Designing a nanobody against a bacterial HPt domain-containing protein

The target is a bacterial HPt domain-containing protein, or one domain of it: MTEAYRQELKSYLFSRFNLSDEQMNRMLPELLATLGRYMTNLEEKLKEGDLEQLGRAGHTMKGALLNLGLSQCAEIAYQIEIKGKSGAVDADFTGMVDSMRRLIDNYLE

The starting nanobody, numbered sequentially along its chain, is: QVQLVESGGGLVQAEGSLRLSCLVSGDISSYTTYGWYRQAPGKQREFVARITTVDITRYADSVRGRFTISKDNSKKTLYLQMGSLQPEDTAVYYCRLGGGRSYWGQGTQVTVSS

Modelled complex:
């Protein structure tokens, strides 16, 4: 993760939660590890083909992204949630999940 | 404690092949990706390949079609199969655990002669 992406996250967490730099250095790896687990689960549900479970995974992903201030990524997760839960078989879930992975890899790599 | 033990580096002629291995031990449950990076002398470390815990792969454009990342969960081993090697592939290759947190191996030297 580049320093620019790290500072973006730190700036948001400071403004929202008033965390010290030491607190953020300790907490940020845990928050990103959790996001990584949710991303892997989203990809797993896509492979399984269960749209309801994929939609639930999208919901979980959305919550984690909003807590990190990643609102644009959270919109993708929201679309996965609502289309998955409604059984929208014609939606491009592969494209949405791939877009999500590419975006969050800027923070996870 | 997490440990990464890299092996398989060495000297090889251009167009040759090598397989790198990374033996992973310890509690790695908080990591979601396994990767290979490389650093040539005087250059920044660069991404080579990554595989997720659900076997989704990604490659740098410079190695796509020539390198293959894989893992064997039963042996706790990450692999990088390198084919069609060129002198510009000469670097120290690093195993990495990732996915929000990072843990780096010590690296293994790969030298490709013309």
């Amino acid at each position: 993760m580049t320093e620019a992406y790290r500072q973006e996250l730190k700036s948001y967490l400071f403004s929202r939660f008033n965390l010290s730099d030491e607190q953020m250095n300790r907490m940020l790896p845990e928050l990103l590890a959790t996001l990584g687990r949710y991303m892997t689960n989203l990809e797993e549900k896509l492979k399984e083909g269960d749209l309801e479970q994929l939609g639930r995974a999208g919901h979980t992903m959305k919550g984690a992204l909003l807590n990190l201030g990643l609102s644009q990524c959270a919109e993708i997760a929201y679309q996965i949630e609502i289309k998955g839960k409604s059984g929208a078989v014609d939606a491009d879930f592969t494209g949405m999940v791939d877009s999500m992975r590419r975006l969050i890899d800027n923070y996870l790599e | 404690q997490v440990q990464l033990v890299e092996s398989g580096g060495g000297l090889v002629q251009a167009e040759g092949s090598l397989r790198l291995s990374c033996l992973v031990s310890g509690d790695i449950s908080s990591y979601t990706t396994y990767g290979w990076y490389r650093q040539a002398p005087g250059k920044q470390r660069e991404f080579v390949a990554r595989i997720t815990t659900v076997d989704i792969t990604r490659y740098a454009d410079s190695v796509r079609g020539r390198f293959t990342i894989s893992k064997d969960n039963s042996k706790k081993t990450l692999y990088l199969q390198m084919g069609s090697l060129q002198p510009e592939d000469t670097a120290v290759y690093y195993c990495r655990l990732g996915g929000g947190r990072s843990y780096w191996g010590q690296g293994t030297q790969v030298t490709v002669s013309s």

All structures and binding changes here come from computational prediction, not from measurement.

Mutant 1. Thr52Ile/Arg58Leu changes the binder's CDR2, where Thr52 grazes target Glu43 and Arg101, and Arg58 forms a salt bridge with target Asp105. Predicted binding is weaker, and the mutant cannot be placed reliably. Leucine cannot keep the charge pair, a plausible cause, though either edit could be responsible.

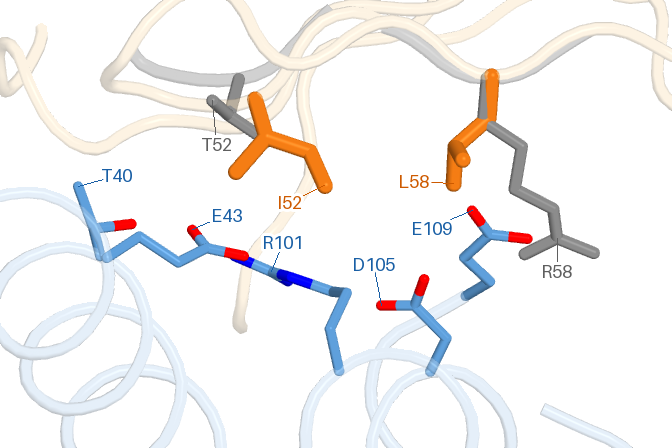
Thr52Ile/Arg58Leu is overlaid on the earlier pose near target Glu43, Arg101 and Asp105, with old side chains gray, new ones orange and target residues blue. Only one of the repeated predictions is pictured each time, with dashes for its possible hydrogen bonds; the discussion ignores those that don't recur across predictions.

Mutant 2. Ser30Phe/Gly100Trp puts aromatic rings into CDR1 and CDR3. Ser30 brushes target Ala33, while Gly100 lies lightly against target Pro29, Leu32, Ala33 and Leu108. Computed binding goes down. No dependable pose emerges, perhaps because one or both rings lack room.

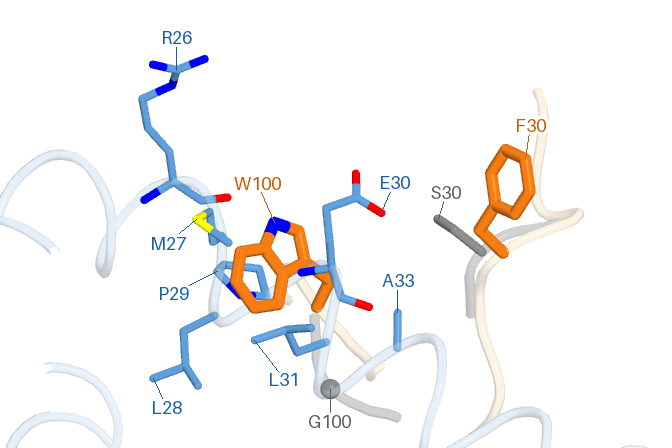
Ser30Phe/Gly100Trp is overlaid on the earlier pose near target Pro29, Glu30 and Ala33.

Mutant 3. Arg50Lys/Thr52Ser makes two conservative swaps in CDR2. Arg50 forms salt bridges with target Asp105 and Glu109, despite the like charge of target Arg101 nearby, and Thr52 makes only light contact. The result is a predicted loss, with uncertain placement. Lysine keeps the charge but may span two carboxylates less well than arginine.

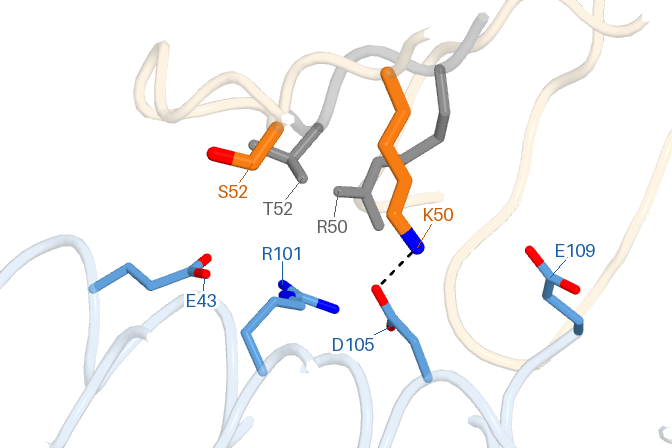
Arg50Lys/Thr52Ser appears with target Glu43, Arg101, Asp105 and Glu109.

Mutant 4. In Thr32Ser/Arg101Tyr, the outgoing CDR1 threonine rests against target Gly36 and Arg37, and the outgoing CDR3 arginine lies on target Pro29 and pairs with Glu30. Predicted binding is stronger, and this becomes the working design. Tyr101 covers target Pro29, Glu30 and Ala33 and hydrogen bonds to Glu30, while Ser32 only skims the surface. The ring's broader packing may outweigh the lost salt bridge, although the edits are not separated.

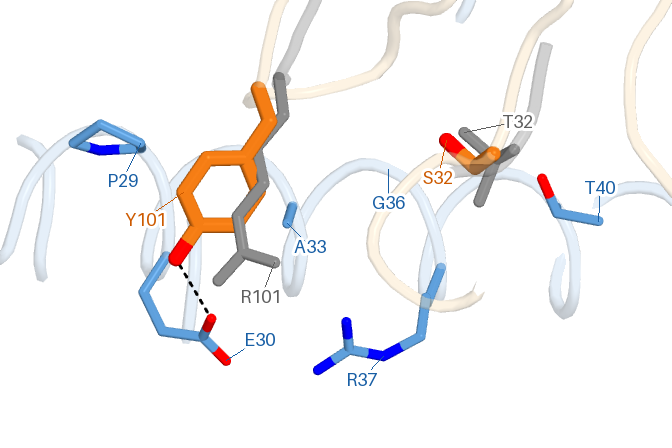
Thr32Ser/Arg101Tyr appears with target Pro29, Glu30, Ala33, Gly36 and Arg37.

Mutant 5. Arg96Leu/Gly99Leu alters CDR3, where Arg96 just reaches target Leu108 and Glu109, and Gly99 grazes target Leu32, Ala33 and Leu108. The modelled interface deteriorates sharply, leaving no reliable pose. Crowding at position 99 or the loss of a positive charge near Glu109 could explain this.

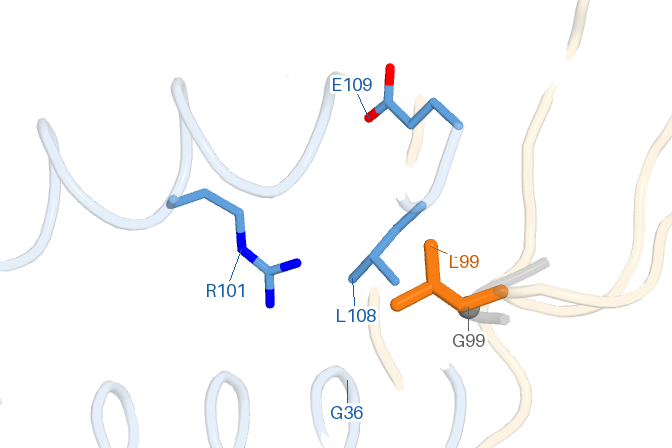
Gly99Leu is overlaid on the earlier pose near target Gly36, Leu108 and Glu109.

Mutant 6. Arg50Gln changes only the arginine that pairs with target Asp105 and Glu109. Computed binding falls steeply, and the nanobody has no settled position. Neutral glutamine cannot form salt bridges, so these probably matter much more than any repulsion from target Arg101.

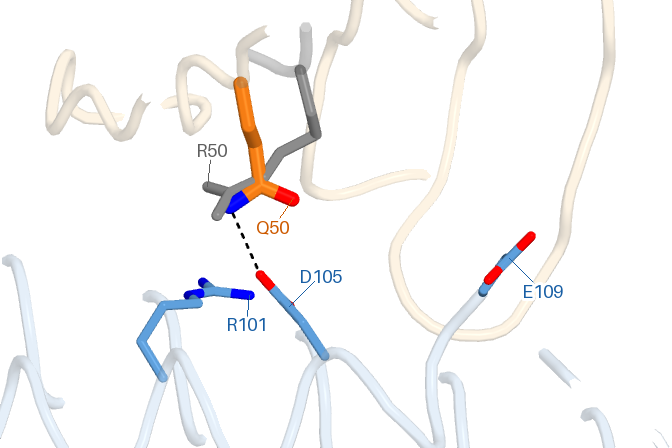
Arg50Gln appears with target Arg101, Asp105 and Glu109.

Mutant 7. Arg96Phe/Gly100Arg removes the arginine beside target Leu108 and Glu109 and installs another at the glycine near target Pro29, Leu32 and Ala33. A large predicted loss follows, without a trustworthy pose. The loop's net charge is unchanged, which suggests that the location of charge or bulk is what counts.

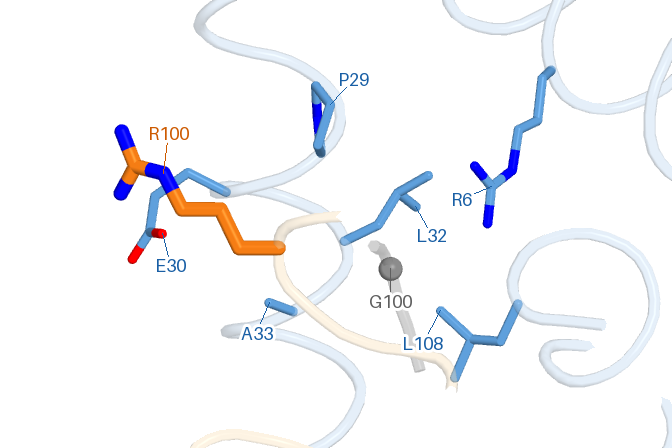
Gly100Arg is overlaid on the earlier pose near target Pro29, Leu32, Ala33 and Leu108.

Mutant 8. Gly100Ser adds a small side chain where glycine brushes target Pro29, Leu32, Ala33 and Leu108. Predicted binding is much weaker, and placement is uncertain. Since even serine is costly, this site probably needs glycine's close approach or its unusual backbone freedom.

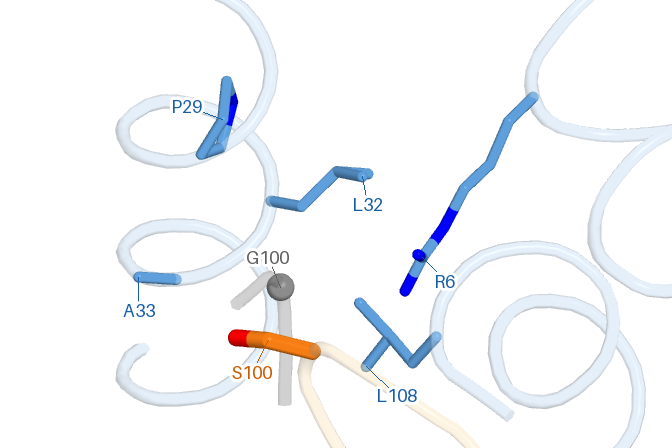
Gly100Ser appears with target Pro29, Leu32, Ala33 and Leu108.

Mutant 9. Tyr101His exchanges the ring that lies across target Pro29, Glu30 and Ala33. Computed binding goes down. Histidine touches the same residues and also hydrogen bonds to Glu30, so the contacts do not explain the difference.

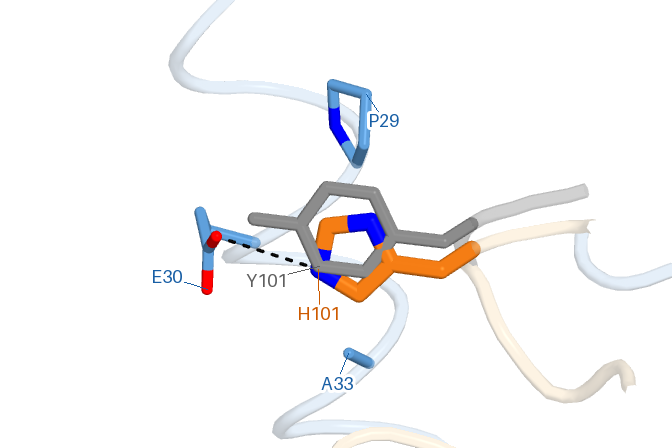
Tyr101His appears with target Pro29, Glu30 and Ala33.

Mutant 10. Thr33Leu replaces a CDR1 residue that has no consistent contact with the target. The predicted gain is large, and the edit joins the working design. Leu33 packs against target Leu108 and Glu109. Binder Ser32 now settles on target Gly36, and binder Gly99 forms a backbone-to-backbone hydrogen bond with Leu108, while binder Val54 loosens from target Thr40. The longer, nonpolar side chain likely fills a gap and helps seat the neighbouring loop.

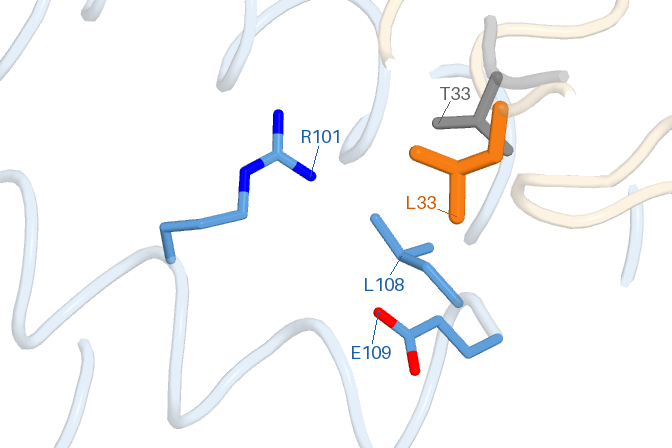
Thr33Leu appears with target Arg101, Leu108 and Glu109.

Mutant 11. Thr53Tyr/Gly100Leu enlarges a CDR2 threonine that grazes target Thr40 and the CDR3 glycine beside target Pro29 and Leu32. Predicted binding is far weaker, with no credible pose. This fits the apparent need for glycine at 100 and leaves the tyrosine's own effect unknown.

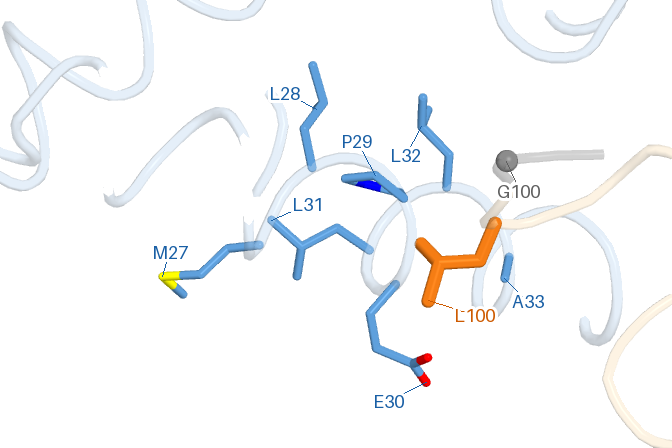
Gly100Leu is overlaid on the earlier pose near target Pro29, Leu32 and Ala33.

Mutant 12. Ile56Val shortens a CDR2 side chain resting on target Glu43. Computed binding is essentially unchanged, and the working design keeps Ile56. Valine preserves the contact, and binder Val54 regains its packing against target Thr40, so the extra carbon seems to matter little.

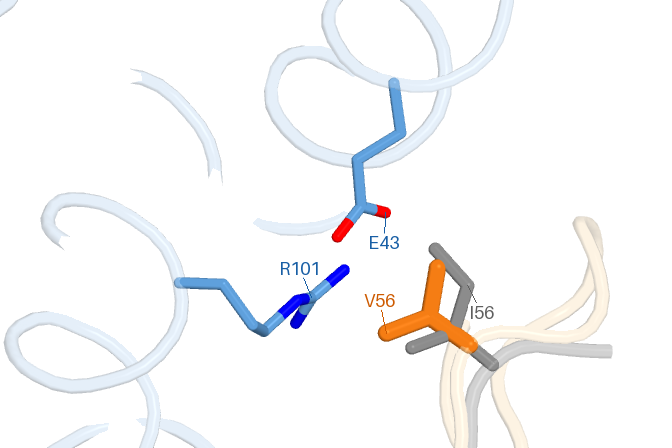
Ile56Val appears with target Glu43 and Arg101.

Mutant 13. Arg96His/Tyr101His replaces the arginine that brushes target Leu108 and Glu109 and the tyrosine on target Pro29, Glu30 and Ala33. The modelled interface deteriorates greatly. His96 makes no lasting contact, and His101 keeps Pro29 and Glu30 but no longer packs against Ala33. The drop exceeds that of Tyr101His alone, hinting that Arg96 matters, though the working design has since changed.

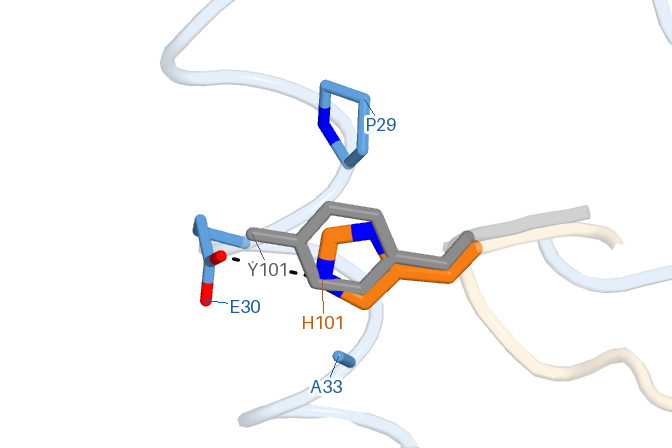
Tyr101His is shown beside target Pro29, Glu30 and Ala33.

Mutant 14. Ser30Asn/Val54Thr edits two lightly engaged residues: Ser30 near target Ala33, and Val54 near target Thr40, Glu43 and Glu44. Computed binding goes up, and both edits are carried forward. Thr54 packs against Thr40 and Glu43 and hydrogen bonds to Glu43, while Asn30 only skims target Glu30, Ala33 and Arg37. Binder Thr52 and Thr53 gain packing against target Arg101 and Thr40 respectively, and binder Phe47 loses its packing against target Glu109. Threonine offers a hydroxyl in a valine-like shape, which may anchor CDR2, but Asn30 could also contribute.

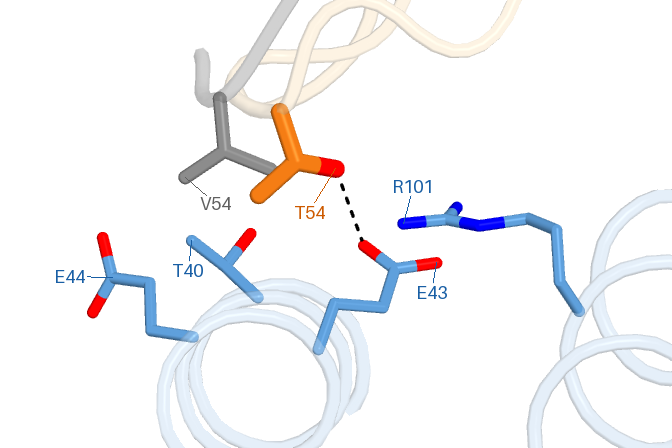
Val54Thr appears with target Thr40, Glu43, Glu44 and Arg101.

Mutant 15. Ser29Asn/Arg58Tyr changes a CDR1 serine grazing target Arg37 and an arginine whose salt bridge is now with target Glu109. The predicted loss is large, and no pose is dependable. Losing the charge pair is the likelier cause, consistent with mutant 1, although neither mutant isolates it.

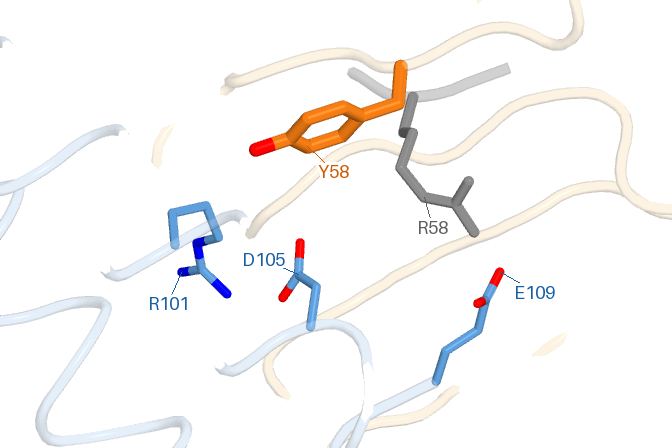
Arg58Tyr appears with target Arg101, Asp105 and Glu109.

Mutant 16. Leu33Ser/Tyr101Gly shrinks the leucine on target Leu108 and Glu109 and the tyrosine on target Pro29, Glu30 and Ala33. Computed binding drops sharply. The mutant cannot be positioned with confidence, probably because two packing surfaces disappear together.

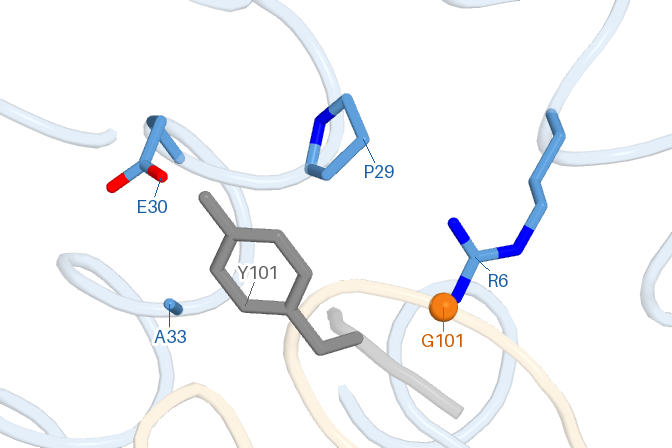
Tyr101Gly appears with target Pro29, Glu30 and Ala33.

Mutant 17. Arg50Asn/Arg96Asn substitutes neutral amides for Arg50, which bridges target Asp105 and Glu109, and Arg96, which just reaches Glu109. Predicted binding is much weaker, and the pose is unresolved. As with Arg50Gln, the acidic patch appears to need a positive partner.

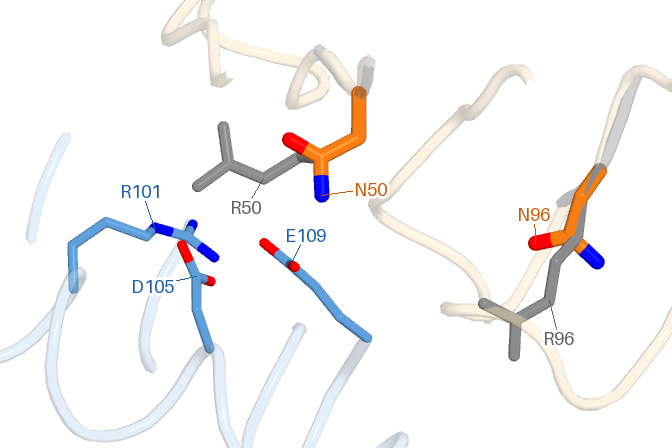
Arg50Asn/Arg96Asn is overlaid on the earlier pose near target Arg101, Asp105 and Glu109.

Mutant 18. Arg96Gln/Tyr101Arg neutralizes the residue near target Glu109 and returns the tyrosine on target Pro29, Glu30 and Ala33 to the starting arginine. The modelled interface deteriorates severely. Gln96 has no stable contact, and binder Arg101 lies on Pro29 and pairs with Glu30 but does not cover Ala33. Binder Thr52 also loses its packing against target Arg101, as do Thr53 and Thr54 against target Thr40, suggesting that CDR3 edits can shift CDR2 as well.

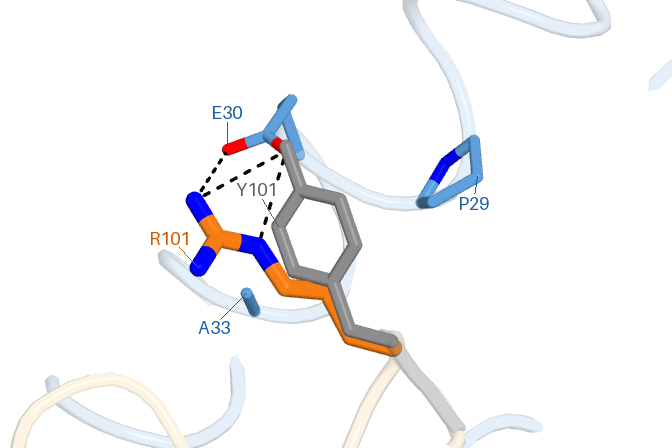
Tyr101Arg appears with target Pro29, Glu30 and Ala33.

The best design overall is mutant 14, which carries Ser30Asn/Thr32Ser/Thr33Leu/Val54Thr/Arg101Tyr. Its interface is modelled with confidence, and its predicted binding is far stronger than that of the starting nanobody.

Its sequence is: QVQLVESGGGLVQAEGSLRLSCLVSGDISNYSLYGWYRQAPGKQREFVARITTTDITRYADSVRGRFTISKDNSKKTLYLQMGSLQPEDTAVYYCRLGGGYSYWGQGTQVTVSS

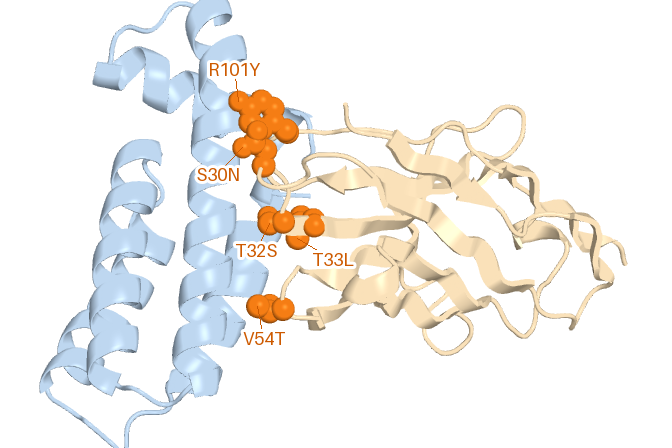
The final complex shows the target in pale blue and the binder in pale orange, with side chains that differ from the start as orange spheres.

Against this target, the predictions favor a binder that combines charge pairing with close packing. The target's acidic Asp105 and Glu109 are best met by arginines at binder positions 50 and 58, with the clearest evidence for 50. Next to them, target Leu108 suits a nonpolar leucine at binder position 33. Across target Pro29, Glu30 and Ala33, the preferred residue is tyrosine at binder position 101, which both packs and hydrogen bonds. Near target Thr40 and Glu43, the favored design uses a small hydrogen-bonding threonine at 54, while 56 accepts isoleucine or valine.

The predictions disfavor every side chain tried at binder Gly100, histidine at 101 and loss of the charge at 50. They also support keeping binder Gly99 and Arg96, although these are only changed alongside other edits. Light contact does not mean that a position is free to vary: Gly100 and Arg96 hardly touch the target, yet every mutant that replaces either has weaker predicted binding.